Mutating a minibinder against a calpain catalytic domain-containing protein

The target is a calpain catalytic domain-containing protein from Spiruromorpha.

Target sequence: MLDLTRIPVPKDFADGIWQFVLNETVEYLAKYSNLRFFSGAIYDQDGDGVRDSDEIIRKSNPSHLFFVLMWCENNVLISHTLCKDVIFIPYILPVKGRNLNCLKSSEYLYDNTARMRDIELLTGMEFFTNRSIWSDVEAIQLRTLLPERKRHRDDDI

Starting binder sequence: LPGAILAIDPPSDDLSIEEKRRLLRAEVERIREEAEAASDDDNTVYLSPGPGAKEAFLRALDAFR

Predicted complex (target, then binder):
Amino acid sequence: MLDLTRIPVPKDFADGIWQFVLNETVEYLAKYSNLRFFSGAIYDQDGDGVRDSDEIIRKSNPSHLFFVLMWCENNVLISHTLCKDVIFIPYILPVKGRNLNCLKSSEYLYDNTARMRDIELLTGMEFFTNRSIWSDVEAIQLRTLLPERKRHRDDDI
Amino acid sequence: LPGAILAIDPPSDDLSIEEKRRLLRAEVERIREEAEAASDDDNTVYLSPGPGAKEAFLRALDAFR
């Protein structure tokens, strides 16, 4: 069952880049009715790119947050999960560390784009599993796609 | 589903962009206020999902599954 517990993060992260993400997402969600945003915690304390054990997760705070912006280009996204031509931009943001090499927040986000496969490995979630929508080849291509900035027009978020 | 989830639904299409922006900003401010109120310590805040975030997350997830 989905557990929507509170996610502890450093105050600097929450007041900095995360507030920027939320503010930008407000503008996107107000402008585009078929846009979705979701995010969650990542526990990867040793940096191996794979979700930590349950024992470690229970004893630690998240090491990263992910978020995904997604929309449906050619099908109605909203209606009953029929979006075959899904477009998405995943991000993985470390909650600790310097996000300031004098980078603008949008440039910092661009440097932290990810693949959906990265999120799968870090969270145990599975994406693109409905074989009525995606063939095995299509699912692999979607999970491993690294988004190109030029194809994601309206915002650098 | 591990990792505690934040999701924000788009507001109703019946609303103007200004009304949508106002509602979304209020939701973001509520999340911030709840995170500050729950904090026991100056260096850590607790991000919490808003009302309906579970349903919004499940709807977004269904598009991927």
């Amino acid at each position: 069952m989905l557990d929507l517990t509170r996610i502890p993060v450093p105050k600097d992260f929450a007041d900095g880049i995360w507030q920027f993400v939320l503010n930008e997402t407000v503008e996107y969600l107000a402008k585009y009715s078929n846009l979705r945003f979701f995010s969650g915690a990542i526990y990867d304390q040793d940096g191996d790119g794979v979700r930590d054990s349950d024992e470690i997760i229970r004893k630690s705070n998240p090491s990263h947050l992910f978020f995904v912006l997604m929309w449906c280009e050619n099908n109605v996204l909203i209606s009953h999960t029929l979006c075959k031509d899904v477009i998405f931009i995943p991000y993985i943001l470390p909650v600790k560390g310097r996000n300031l090499n004098c980078l603008k927040s949008s440039e910092y986000l661009y440097d932290n784009t990810a693949r959906m496969r990265d999120i799968e490995l870090l969270t145990g979630m599975e994406f693109f599993t409905n074989r009525s929508i995606w063939s095995d080849v299509e699912a692999i291509q979607l999970r491993t796609l690294l988004p190109e900035r030029k194809r994601h027009r309206d915002d650098d978020i | 589903l591990p990792g505690a989830i934040l999701a924000i639904d788009p507001p109703s299409d019946d609303l103007s962009i200004e009304e949508k922006r106002r509602l979304l900003r209020a939701e973001v401010e509520r999340i911030r206020e709840e995170a500050e109120a729950a904090s026991d310590d100056d260096n850590t805040v607790y991000l919490s999902p808003g009302p309906g975030a579970k349903e919004a997350f499940l709807r977004a997830l269904d598009a991927f599954r």

All structures and effects here come from comparing computed predictions, not from measurement.

Trial 1. Is the binder's N43I/T44Y variant predicted to bind more strongly?

Result: No, much more weakly. Loop residue N43 makes a backbone hydrogen bond with target K11, and T44, in the second strand, rests on target P8. The variant has no reliable placement. Bulkier side chains may disrupt the strand pairing, but neither mutation can be blamed alone.

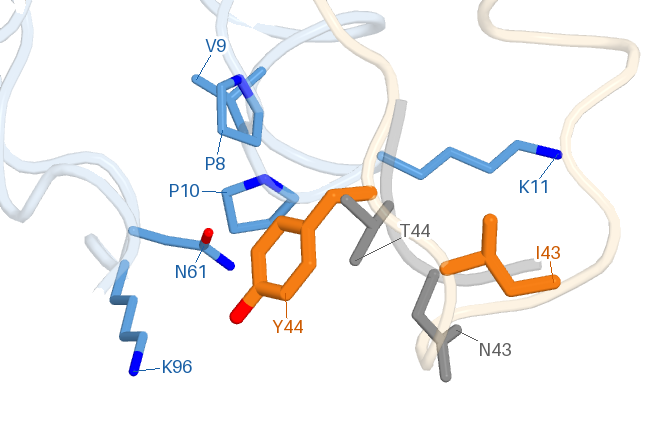
N43I/T44Y near target P8 and K11, with old side chains gray, new ones orange and target residues blue. Dashes in these pictures mark polar contacts in a single prediction; the text goes by what most predictions agree on, which may be fewer bonds.

Trial 2. P2D: keep or toss, for predicted binding?

Result: Either; binding is about the same, so P2 stays. This loop proline touches target R51, whereas aspartate sits near the like charge of target D54. The binder shifts, and its backbone bond to target A41 passes from G3 to A4, perhaps accommodating the change.

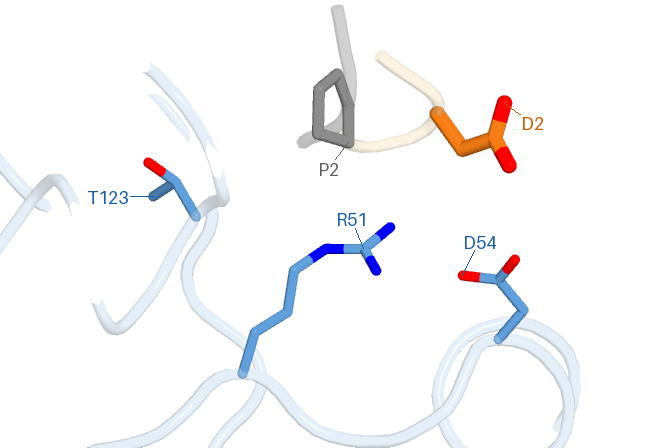
P2D near target R51 and D54.

Trial 3. What is the net modelled effect of L1F/K54L on binding?

Result: Essentially none. At the binder's tip, L1 touches target L2 and M125, while phenylalanine only grazes target M1 and T123. In the second helix, leucine preserves K54's contacts with target L2 and L4, suggesting that the charge is dispensable. Neither mutation is kept.

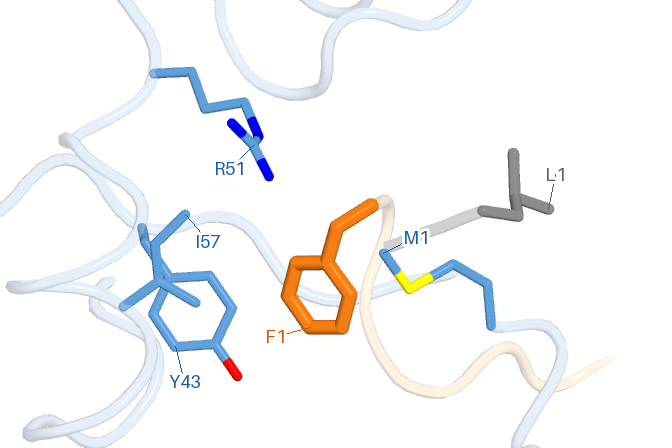
L1F near target M1 and Y43, with the old binder overlaid on the new pose.

Trial 4. Is A63I an expected gain or loss for binding?

Result: Seemingly neither, and A63 stays. This second-helix position trades target M70 for target L77, plausibly an even exchange of hydrophobic partners.

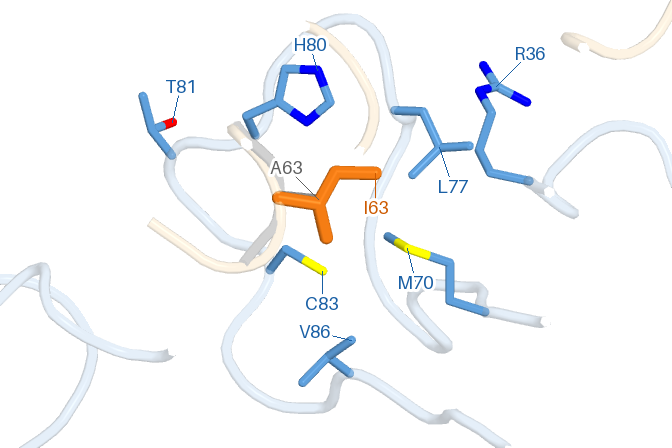
A63I near target M70 and L77.

Trial 5. Would L47Y be predicted to mature affinity?

Result: Yes, and it becomes the best design so far. Both second-strand residues form a backbone hydrogen bond with target I7 and lie against target V9 and W18. The broader ring may fit this hydrophobic patch better, though the unchanged partners leave that uncertain. Elsewhere, binder F57 gains target F66, and binder E36 no longer sits near the like charge of target D15.

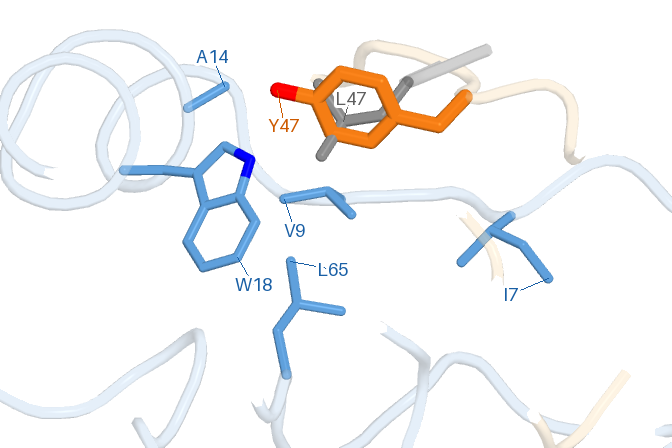
L47Y near target I7, V9 and W18.

Trial 6. Is the Y47F variant a stronger binder in the model?

Result: No, it is weaker, so Y47 stays. Phenylalanine retains the same partners and adds target A14. Tyrosine's hydroxyl therefore seems useful, although its contacts do not show why. Binder R32 also approaches target K11, a possible source of repulsion.

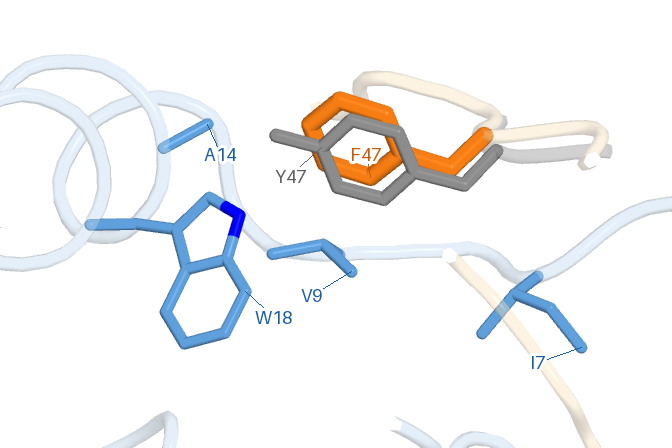
Y47F near target V9, A14 and W18.

Trial 7. F57A: keep or toss, for computed binding?

Result: Toss; binding worsens. From the second helix, F57 reaches target F38, F66, V68, M125 and F127. Alanine makes no lasting contact, probably leaving this hydrophobic cluster unfilled.

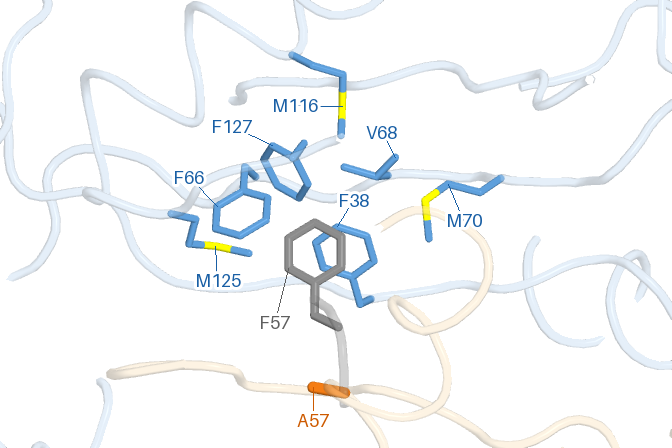
F57A near target F38, F66, M125 and F127.

Trial 8. What is the net predicted effect on binding of adding P49Y?

Result: No real change, and P49 stays. Tyrosine keeps this loop's contact with target I7, adds target S39 and G40, and hydrogen-bonds to target S39 and, through the backbone, T5. However, binder G3 and I5 lose backbone bonds to target A41 and S39, which may cancel the benefit.

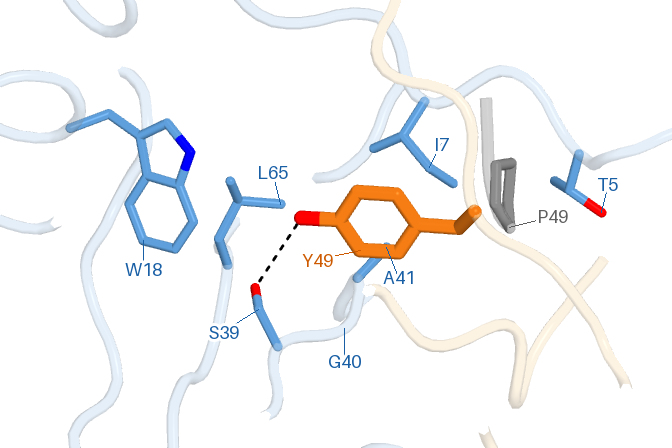
P49Y near target T5, I7 and S39.

Trial 9. Is T44V a gain or a loss for modelled binding?

Result: Seemingly a wash, so T44 stays. Valine exchanges target P8 for target K11 and A14 and a backbone bond with target V9. Both side chains are beta-branched, which may suit the strand equally well.

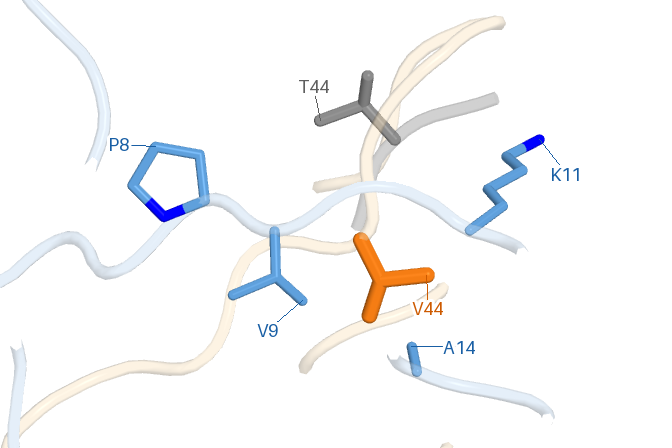
T44V near target P8, V9, K11 and A14.

Trial 10. Would D42L be expected to mature affinity?

Result: No, affinity stays about flat, and D42 remains. Either loop residue merely brushes target K11, so a hydrophobic side chain probably has little to bury.

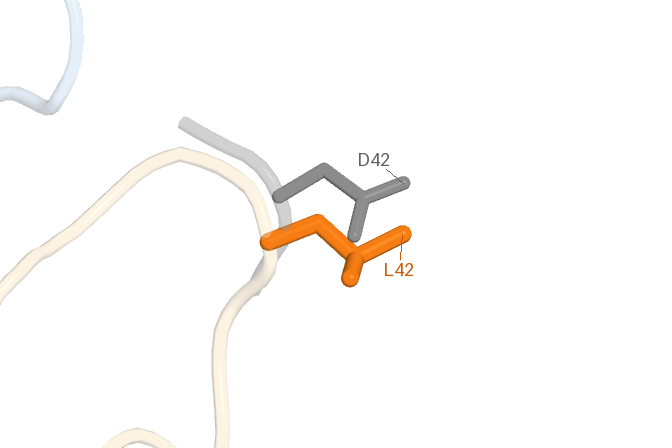
D42L, with no target residue close enough to draw.

Trial 11. Is the K20I variant predicted to be a stronger binder?

Result: No, it is far weaker and is dropped. K20, in the first helix, leans on target A30; with isoleucine, the model finds no convincing bound arrangement. Lysine's reach, charge or greater helix preference may matter, but that contact hardly explains so large a loss.

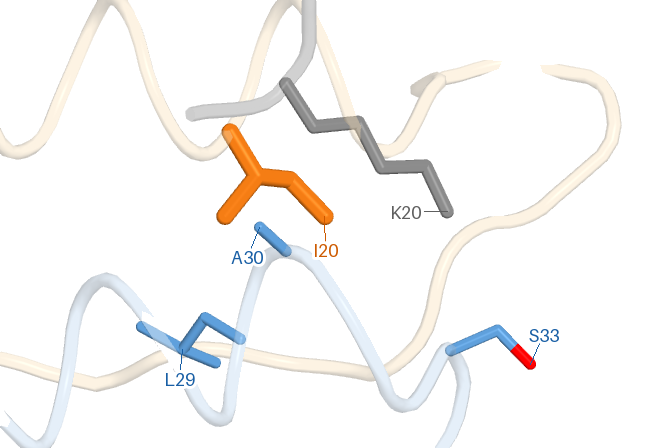
K20I near target L29, A30 and S33, with the variant overlaid on the earlier pose.

Trial 12. I5L/E34R: keep or toss, for expected binding?

Result: Toss; binding worsens greatly. I5, in the first strand, nestles against target I7, G40 and L65 and shares a backbone bond with target S39. E34, in the first helix, has no stable target partner. The variant cannot be placed with confidence. Lost beta-branching could disturb the strand, or charge reversal the helix, and their effects cannot be separated.

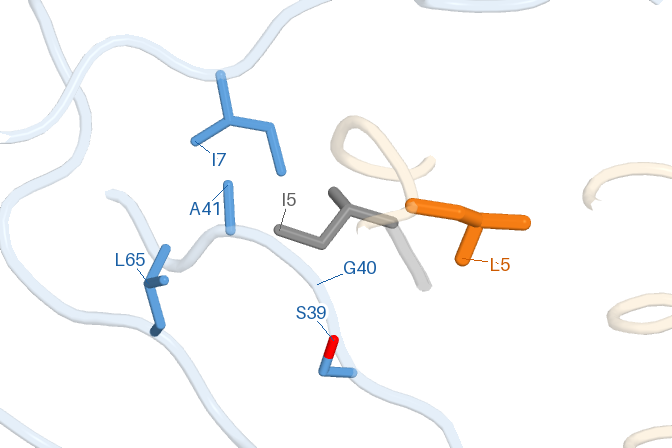
I5L near target I7, S39, G40 and L65.

Trial 13. What is the net computed effect of L58V on binding?

Result: Next to none, and L58 stays. The shorter valine loses touch with target F127, suggesting that this second-helix contact contributes little.

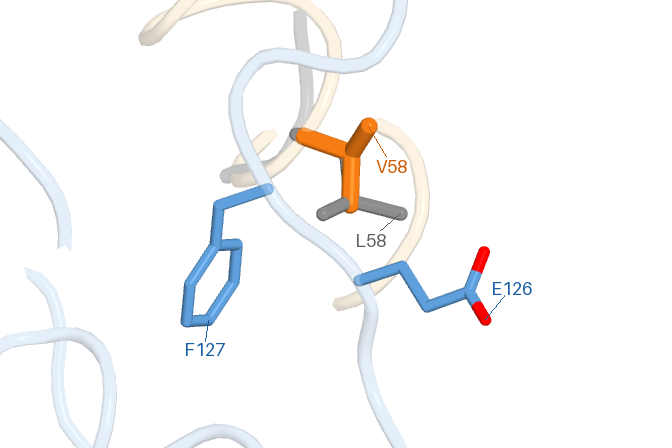
L58V near target E126 and F127.

Trial 14. Is A4I/F64L a predicted gain or loss for binding?

Result: Seemingly a gain, and both join L47Y in the best design so far. Near the end of the second helix, F64 lies against target R36, M70, W71 and V86 just before this change. Leucine settles among target F38, M70, V86, F127 and F128, forming a backbone bond with the last. Loop position 4 only skims the target with either residue, but nearby P2 gains target F66 and T123, and binder I5 gains target W18. Leucine may fit its pocket better, though either mutation could be responsible.

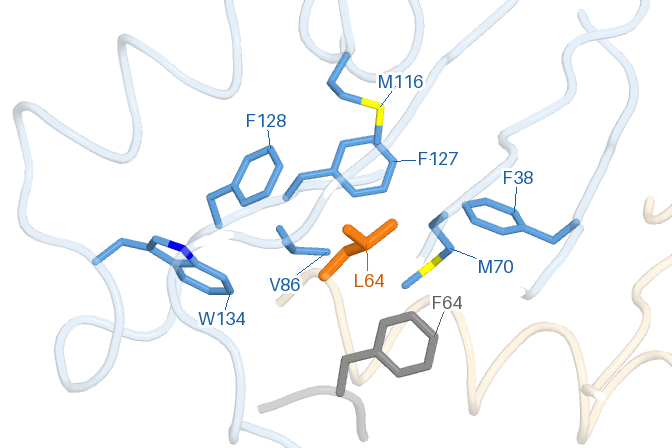
F64L near target F38, M70, F127 and F128, with the old binder overlaid on the new pose.

Trial 15. Would I17R count as affinity-maturing in the model?

Result: No, affinity is roughly level, and I17 stays. Arginine preserves this first-helix contact with target A30 and also reaches target K31, whose like charge may offset the added packing.

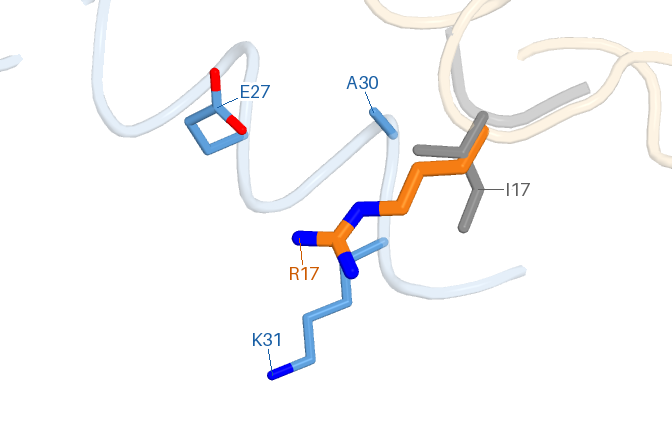
I17R near target A30 and K31.

Trial 16. Is the V45S/L64H variant expected to bind more strongly?

Result: No, far more weakly, and it is discarded. Serine retains the second strand's backbone bond with target V9, though it generally favors strands less than valine. Histidine leaves leucine's hydrophobic pocket and hydrogen-bonds with target E126 and T129. The emptied pocket is a likely cause, but V45S may share the blame.

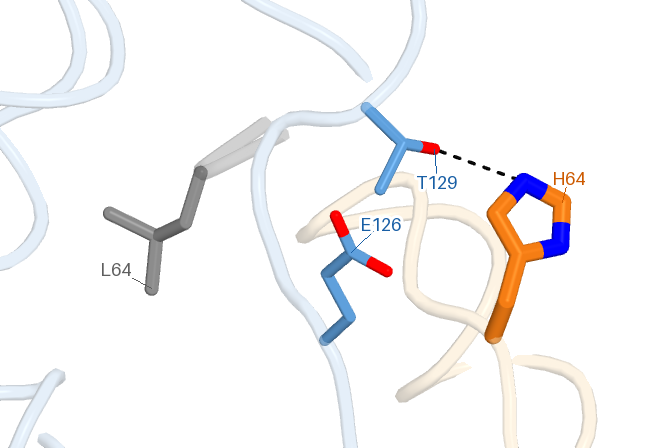
L64H near target E126 and T129, with the old binder overlaid on the new pose.

The best design overall carries A4I/L47Y/F64L and is predicted to bind far better than the start, with a confidently modelled interface.

Final binder sequence: LPGIILAIDPPSDDLSIEEKRRLLRAEVERIREEAEAASDDDNTVYYSPGPGAKEAFLRALDALR

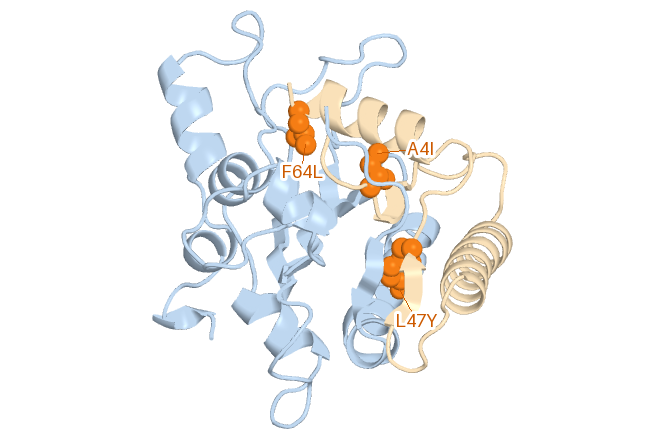
The final complex, with the target pale blue, the binder pale orange and side chains that differ from the start as orange spheres.

The predictions favor a binder whose strands pair with the target backbone: positions 5 to 8 with target F37 and S39, and positions 45 and 47 with target V9 and I7. They prefer tyrosine over leucine or phenylalanine at 47, beside target W18, and a large hydrophobic residue such as phenylalanine at 57. Leucine at 64, facing target F127 and F128, is favored in combination with isoleucine at 4. Binder R21 and R25 also form salt bridges with target E27, though their importance is untested.

The predictions argue against alanine at 57, isoleucine at 20, and the pairs N43I/T44Y, I5L/E34R and V45S/L64H. They show no reward for larger or more hydrophobic side chains tried at 42, 49 and 63.